# Study Guide: A Minibinder on an Acetyltransferase Surface

The surface covered here is a patch of helix and loop, with a little strand, on the target, a GCN5-related N-acetyltransferase from Cyanophyceae. Enzymes of this family typically move an acetyl group from acetyl-CoA to a substrate. The patch is mixed: greasy side chains sit beside polar ones, an exposed acid and several backbone groups able to hydrogen-bond. The binder is a helical minibinder of 81 residues. Every rise, fall or lack of change reported below is a computed estimate, as are the structures; none of it was measured.

Target sequence: MNQFNVIQANSTHIEVIAPLFNSYRQFYGQTADLIQVRDFLYDRFIKEDSVILIAVIQHNTFDCLGFTQLYPSFSSVAMQRIWILNDLFVLPEFRNQGIGTALLYAAKGFAIHTKAKRLTLATAIDNYAAQKLYEKAGYTKDETFYHYQLDVSISRSNEFNS

Starting design: MSLEERYSVETINEGLSLFFKYAELGMSEEEFLKKAIEIFKDDKEALEFLLRRAKYGGYGEKYKEKFKKLAKRIEKYLKSK

Predicted starting complex, target first:
């Protein structure tokens, strides 16, 4: 059935989100690890350091079809909340049915409700489907800033070579 | 009537946890079905929900063949009802 709702998840939804999150990670080249995924999600809910919205079959919130995850941040210049839309995934069998769009609109509504200045995201330069989805939802590409990163995972593993 | 109207969150998640035990902890298809019947008191709609999760639960390529076997076992039981 194509009736679905978007709701904010809580820890009771970990079992239905975990397989989708595991598949999402594999899309980005990571190894499947359901145990680690469940632990990661548990930590997000217990520490309250993310917001997960899920698309569920109407009248069955344990029949999850997709999710998006928002991480909180701030704009120091604006002195306002912003949200980072870090993850967006829809089960392949349920794509092209408006679920991705519904998740994006729910994220927008959540950001407005929390009085955020903006939603921001990054997507791969070759992920054309995602780019079209975001642009249709009103996102604009920001070409004003270079984005730099420093890998500190190697430094952490070598931190105390005494 | 939805599962959420008939069963507590705890009961629904007990049923969902069978997928993890099946996928990672060596539970057989027969053990899965037996426990699912016990947890949900042989409720046809609950078993159909579990069948949908076996087919479309998002467990991915690693578990595809294993979950095909599970889905067939659940379907066989549902047909016999």
């Amino acid at each position: 059935m194509n009736q679905f709702n978007v709701i904010q998840a809580n820890s009771t939804h970990i079992e239905v989100i975990a397989p989708l999150f595991n598949s999402y990670r594999q899309f980005y080249g990571q190894t499947a690890d359901l145990i680690q995924v469940r632990d990661f999600l548990y930590d997000r809910f217990i520490k309250e350091d993310s917001v997960i919205l899920i698309a569920v079959i109407q009248h069955n919130t344990f029949d999850c079809l997709g999710f998006t995850q928002l991480y909180p941040s701030f704009s120091s210049v604006a002195m306002q909340r912003i949200w980072i839309l870090n993850d967006l995934f829809v089960l392949p069998e349920f794509r092209n049915q408006g679920i991705g769009t519904a998740l994006l609109y729910a994220a927008k509504g959540f950001a407005i409700h929390t009085k955020a200045k903006r939603l921001t995201l990054a997507t791969a330069i070759d992920n054309y489907a995602a780019q079209k989805l975001y642009e249709k939802a009103g996102y604009t590409k920001d070409e004003t800033f270079y984005h730099y990163q420093l890998d500190v995972s190697i430094s952490r593993s070598n931190e105390f070579n005494s | 009537m939805s599962l959420e109207e008939r069963y507590s969150v705890e009961t629904i998640n007990e049923g969902l946890s069978l997928f993890f035990k099946y996928a990672e902890l060596g539970m057989s298809e027969e053990e899965f079905l037996k426990k699912a019947i016990e947890i949900f008191k042989d409720d046809k709609e609950a078993l159909e929900f579990l069948l949908r999760r076996a087919k479309y639960g998002g467990y991915g390529e690693k578990y595809k063949e294993k979950f095909k076997k599970l889905a067939k076992r659940i379907e066989k039981y549902l047909k016999s009802k």

In the starting model, binder helix 1 lays Val9, Ile12 and Leu16 against target Phe62 and its neighbors, while Phe20 reaches target Leu34, Ile35 and Arg38. On binder helix 3, Phe49 also meets target Phe62, and Arg52 and Arg53 both form salt bridges with target Asp63. Binder Tyr56, Tyr59 and Tyr63 cover more of the edge. At each step, try to guess the result before reading the prediction.

1. In the starting design, what follows from Ser17Asn on helix 1 together with Gly58Leu in a loop?
Prediction: the pair ranks lower, so the starting design remains the working design. Ser17 only grazes target Glu15, and Asn17 adds a light touch on target Arg38. Gly58 uses its backbone to hydrogen-bond target Ser23; Leu58 keeps that bond and also meets target Leu91. Binder Tyr59 even gains backbone hydrogen bonds to target Asn22 and Gln26. These contacts do not explain the drop, and the two swaps cannot be separated.

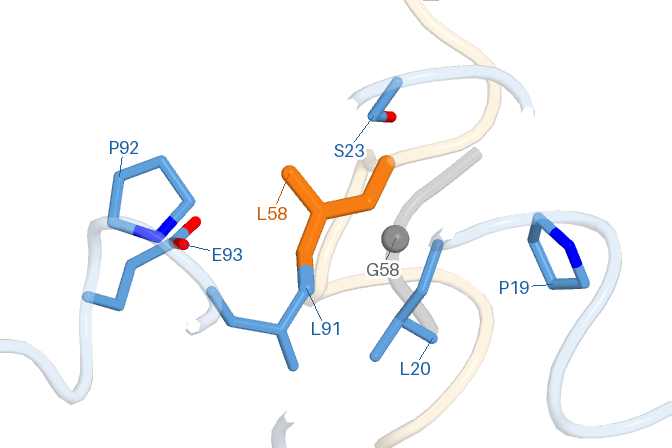
Gly58Leu in close-up, with the old side chain gray, the new one orange, and target residues including Ser23 and Leu91 blue. Dashes in these pictures mark polar contacts in a single prediction; a bond that most other predictions lack is treated as absent in the text.

2. What follows from Phe20Ile on helix 1 together with Arg53Tyr on helix 3?
Prediction: predicted binding is far weaker, and neither swap is kept. Ile20 still packs against target Leu34 and Arg38 but loses Ile35. Arg53 had a salt bridge with target Asp63 and a side-chain hydrogen bond to the backbone of target Cys64; Tyr53 keeps only the contact with target Val16. A likely reason is that neutral tyrosine cannot replace arginine's charge beside an acid, though the step does not isolate either swap.

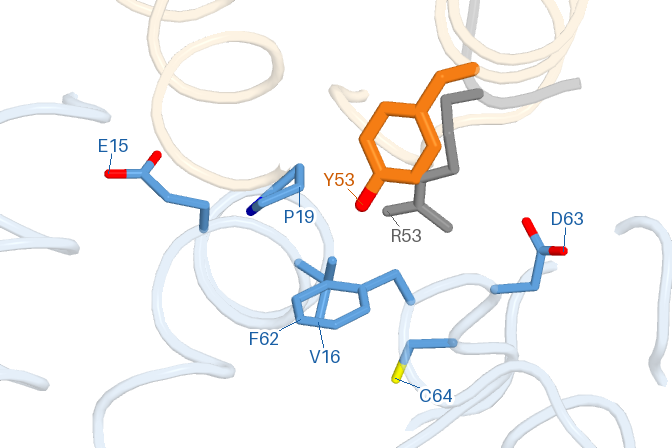
Arg53Tyr in close-up, with target residues including Val16, Asp63 and Cys64.

3. What follows from Val9Pro and Phe20Leu, both on helix 1?
Prediction: the pair is favored by the calculation and becomes the working design. Pro9 touches the same target residues as Val9 did, Thr12 and Phe62. Leu20 likewise keeps Phe20's partners: target Leu34, Ile35 and Arg38. Binder Asn13 newly packs against target Glu15. With the main contacts so well preserved, the source of the gain is unclear, and credit stays with the pair.

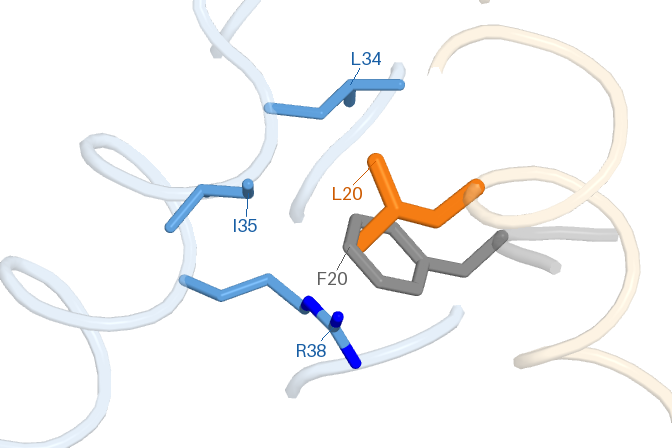
Phe20Leu in close-up, with target Leu34, Ile35 and Arg38.

4. What follows from Arg52Met and Arg53Glu, neighbors on helix 3?
Prediction: the double swap scores far below the working design, which stands. Both arginines had been paired with target Asp63. The model gives no reliable pose for the variant, so its new contacts cannot be read. Charge offers a plausible reason: methionine is neutral, and glutamate places a negative charge where the target already has one.

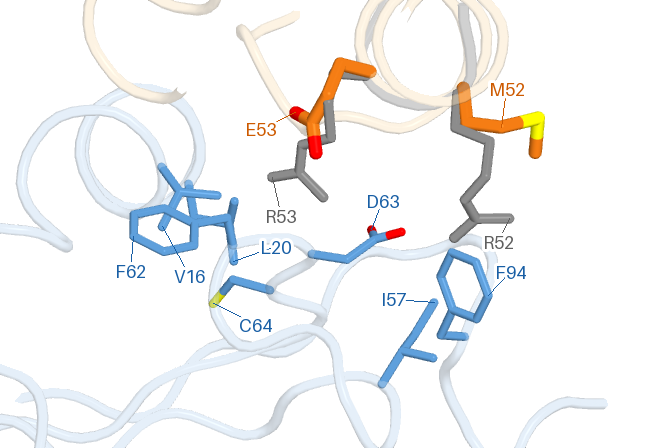
Arg53Glu and Arg52Met laid onto the earlier design's pose, with target residues including Phe62, Asp63 and Cys64.

5. What follows from Pro9Ala on helix 1 together with Arg52Met on helix 3?
Prediction: predicted affinity is much lower, and the working design is unchanged. Ala9 still meets target Thr12 but loses target Phe62, while Met52 has no lasting contact in place of the salt bridge to target Asp63. Loss of that charge pairing probably contributes, but the smaller residue at position 9 may matter too.

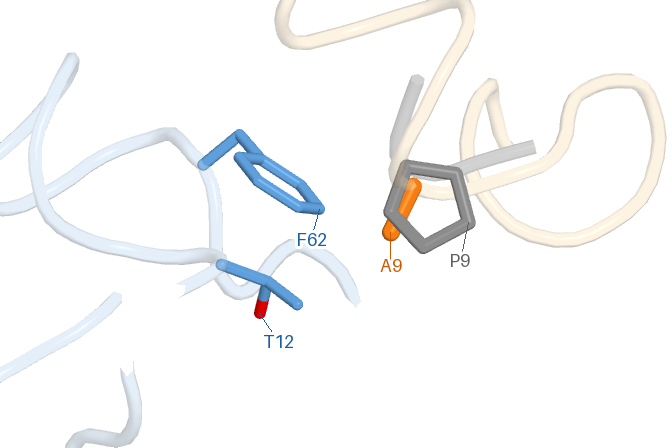
Pro9Ala in close-up, with target Thr12 and Phe62.

6. What follows from Arg53Pro alone, on helix 3?
Prediction: this single swap is strongly disfavored by the calculation and is not carried forward. Pro53 loses the salt bridge to target Asp63 and the hydrogen bond to the backbone of target Cys64, and makes no durable contact of its own. Binder Arg52 picks up packing on target Asp63 and Phe94, while binder Phe49 lets go of Asp63. Here the fall belongs to position 53, and the likely reason is that proline has no charge to offer the acid.

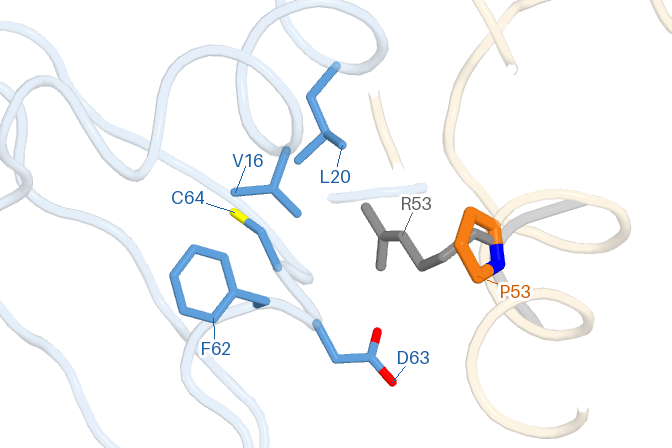
Arg53Pro in close-up, with target residues including Val16, Asp63 and Cys64.

7. What follows from Glu4Thr in a loop, together with Ile12Phe and Leu20Ile on helix 1?
Prediction: the trio ranks higher and becomes the working design. Thr4 gives up Glu4's hydrogen bonds to target Thr61 but still packs on target Asn60 and Phe62. Phe12 stays on target Phe62, now as one aromatic ring against another, which may suit that spot. Ile20 keeps target Leu34 and Arg38 without Ile35, and binder Asn13 adds packing on target Thr12. The gain belongs to the three together.

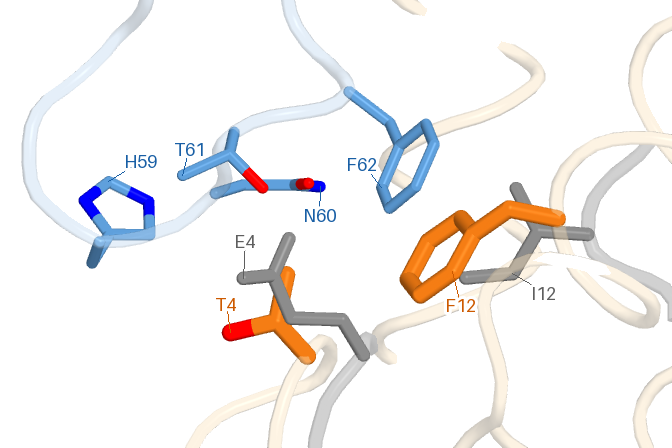
Glu4Thr and Ile12Phe in close-up, with target His59, Asn60, Thr61 and Phe62.

8. What follows from Phe49Met and Arg53Leu, both on helix 3?
Prediction: the pair ranks far lower, and the working design holds. Phe49 had packed on target Asn60, Phe62 and Asp63; Met49 merely brushes them. Leu53 grazes target Phe62 and Asp63, without the former salt bridge or the hydrogen bond to Cys64. Binder Glu24 also loses its hydrogen bond to the backbone of target Leu34. Leucine's lack of charge is a probable factor, but the share due to position 49 is unknown.

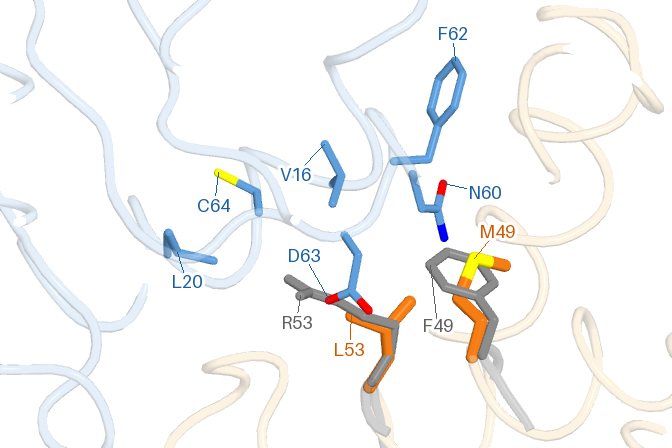
Arg53Leu and Phe49Met in close-up, with target residues including Asn60, Phe62 and Asp63.

9. What follows from Arg52Asn alone, on helix 3?
Prediction: predicted binding is much weaker, so Arg52 is retained. The salt bridge with target Asp63 gives way to a glancing touch. Farther off, binder Asn13 loses its packing on target Glu15, and binder Glu24 its hydrogen bond to Leu34's backbone. Asparagine is polar but uncharged, which suggests that polarity alone does not satisfy this acid. This time no second swap blurs the result.

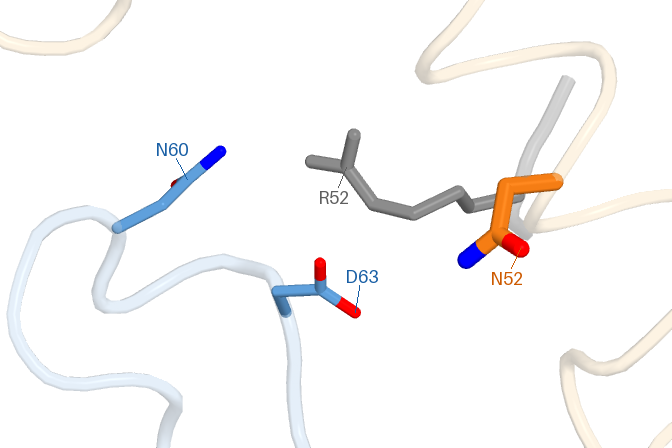
Arg52Asn in close-up, with target Asn60 and Asp63.

10. What follows from Leu16Ile on helix 1 together with Phe49Ile on helix 3?
Prediction: the pair scores far below the working design and is dropped. Leu16's contact with target Val16 is replaced by one with target Glu15. Ile49 holds on to target Asn60 and Phe62 but not Asp63. Binder Arg53 gains packing on target Val16 and a hydrogen bond to Phe62's backbone, yet Thr4, Pro9 and Asn13 each lose a contact. Isoleucine lacks phenylalanine's flat aromatic ring, a possible handicap at position 49, but either swap could be responsible.

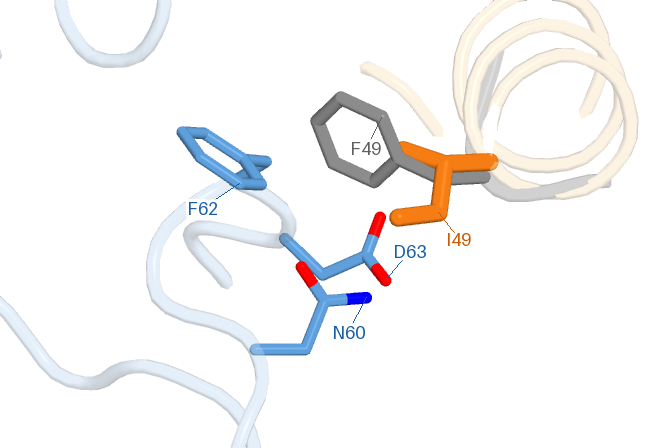
Phe49Ile in close-up, with target Asn60, Phe62 and Asp63.

11. What follows from Glu24Asp on helix 1 together with Phe49Arg and Arg53Lys on helix 3?
Prediction: the trio is heavily disfavored, leaving the working design as it was. Glu24 had bonded to the backbone of target Leu34 despite sitting near the like-charged Asp33, Phe49 had covered target Phe62, and Arg53 had paired with target Asp63. No trustworthy pose emerges, so the replacements' contacts are unknown. Exchanging a greasy ring for a charged chain at position 49 is one plausible cause. Lys53 keeps the positive charge, but this step cannot show whether lysine alone would serve.

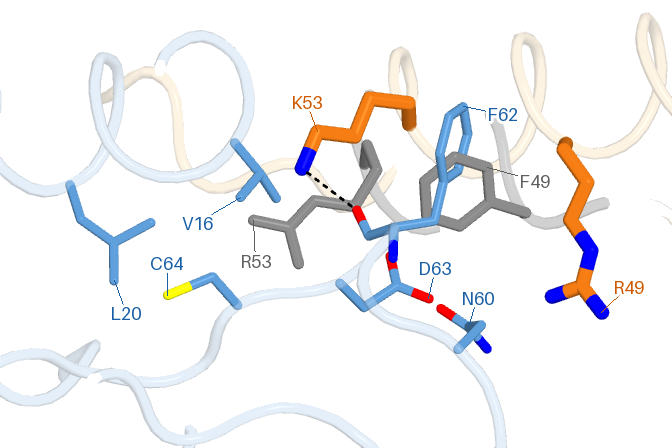
Phe49Arg and Arg53Lys in close-up, with target residues including Asn60, Phe62 and Asp63.

12. What follows from Glu24Asn on helix 1 together with Gly58Val in a loop?
Prediction: predicted affinity is far lower, and both original residues stay. Glu24 had packed on target Leu34 and bonded to its backbone; Gly58 had supplied its own backbone to target Ser23. The variant has no dependable pose, so the contacts cannot say which swap does the harm.

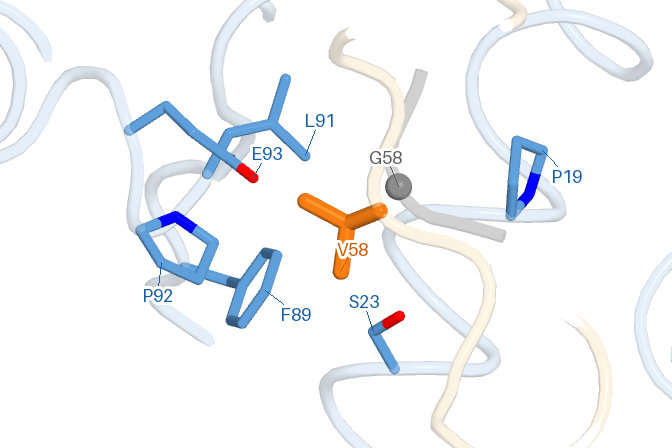
Gly58Val laid onto the earlier design's pose, with target residues including Ser23 and Leu91.

13. What follows from Leu3Arg in a loop together with Glu24Asp on helix 1?
Prediction: the pair ranks far lower, and the working design is kept. Leu3 had made only slight contact with target Asn60, whereas Glu24 had held target Leu34. Aspartate keeps the negative charge but is shorter, which may weaken its reach. That remains a guess, since the pose is unreliable and Leu3Arg came along.

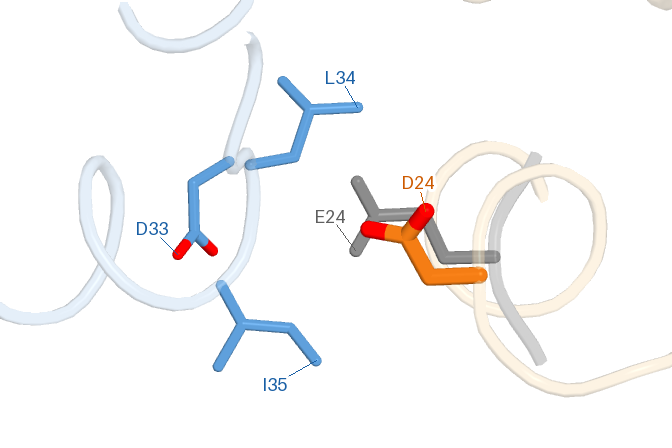
Glu24Asp in close-up, with target Asp33, Leu34 and Ile35.

14. What follows from Ser2Leu in a loop, Leu16Asn on helix 1 and Arg53Leu on helix 3?
Prediction: the trio scores far below the working design, which carries on unaltered. Ser2 had little contact with target His59, Leu16 had packed on target Val16, and Arg53 had paired with target Asp63. No firm pose is available for the variant. The swaps put a polar group in a greasy contact and remove a charge facing an acid; either mismatch could contribute.

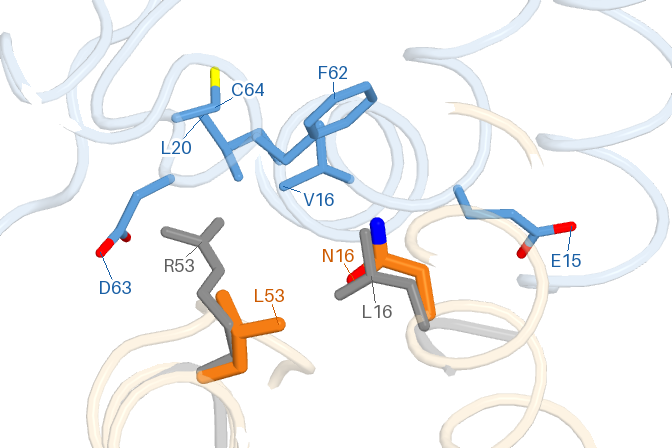
Leu16Asn and Arg53Leu laid onto the earlier design's pose, with target residues including Val16, Phe62 and Asp63.

15. What follows from Asn13Ala alone, on helix 1?
Prediction: the swap is favored by the calculation and is carried into the working design. Asn13 had hydrogen-bonded to the backbone of target Thr12 and packed on Thr12 and Glu15; Ala13 touches both only lightly. Binder Glu24 moves from its bond with Leu34's backbone, near target Asp33, to packing on target Ile35. The contacts do not fully explain why losing hydrogen bonds helps, but the improvement belongs to this swap.

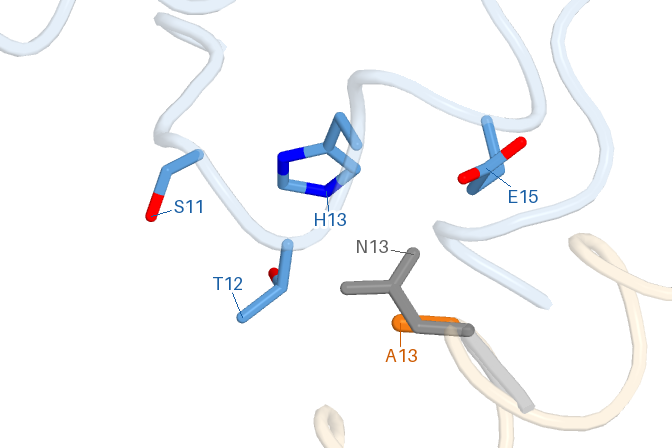
Asn13Ala in close-up, with target Ser11, Thr12, His13 and Glu15.

The best design overall is therefore the one produced by the last step. It carries Glu4Thr, Val9Pro, Ile12Phe, Asn13Ala and Phe20Ile relative to the start, ranks far higher than the start, and has a confidently predicted interface.

Final design: MSLTERYSPETFAEGLSLFIKYAELGMSEEEFLKKAIEIFKDDKEALEFLLRRAKYGGYGEKYKEKFKKLAKRIEKYLKSK

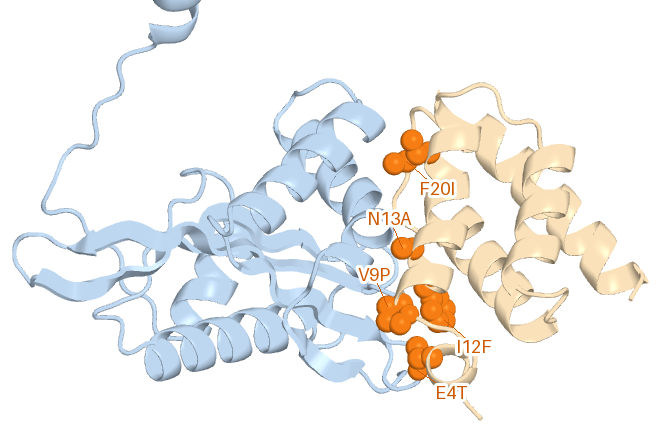
The whole final complex, target pale blue and binder pale orange, with side chains that differ from the start as orange spheres.

What does this target want from a binder? The predictions most clearly favor arginine at positions 52 and 53, facing target Asp63. Arg52Asn and Arg53Pro each fall far on their own, and every combination that replaces either arginine falls far too. Neutral or negative side chains are best avoided there; lysine at 53 remains untested by itself.

Around target Phe62, the predictions favor greasy side chains: Pro9, Phe12, Leu16 and Phe49. Every step replacing Leu16 or Phe49 ranks far lower, but always with other swaps, so those two positions are probable rather than proven needs. At position 20, the final isoleucine packs on target Leu34 and Arg38. Leucine and isoleucine there both appear in improving groups, though isoleucine also appears in a losing one.

Small alanine is favored at position 13, even at the cost of a hydrogen bond. Thr4 belongs to a favored trio, without separate proof. Keeping Glu24 and Gly58 is the cautious choice, since steps changing them rank lower, again never alone. Tyr56, Tyr59 and Tyr63 cover target Glu93, Pro19 and Leu34, but were never varied, so their importance is open. The broader lesson is to match charge at the acid and greasy surface at Phe62, and not to assume that more contacts mean stronger predicted binding.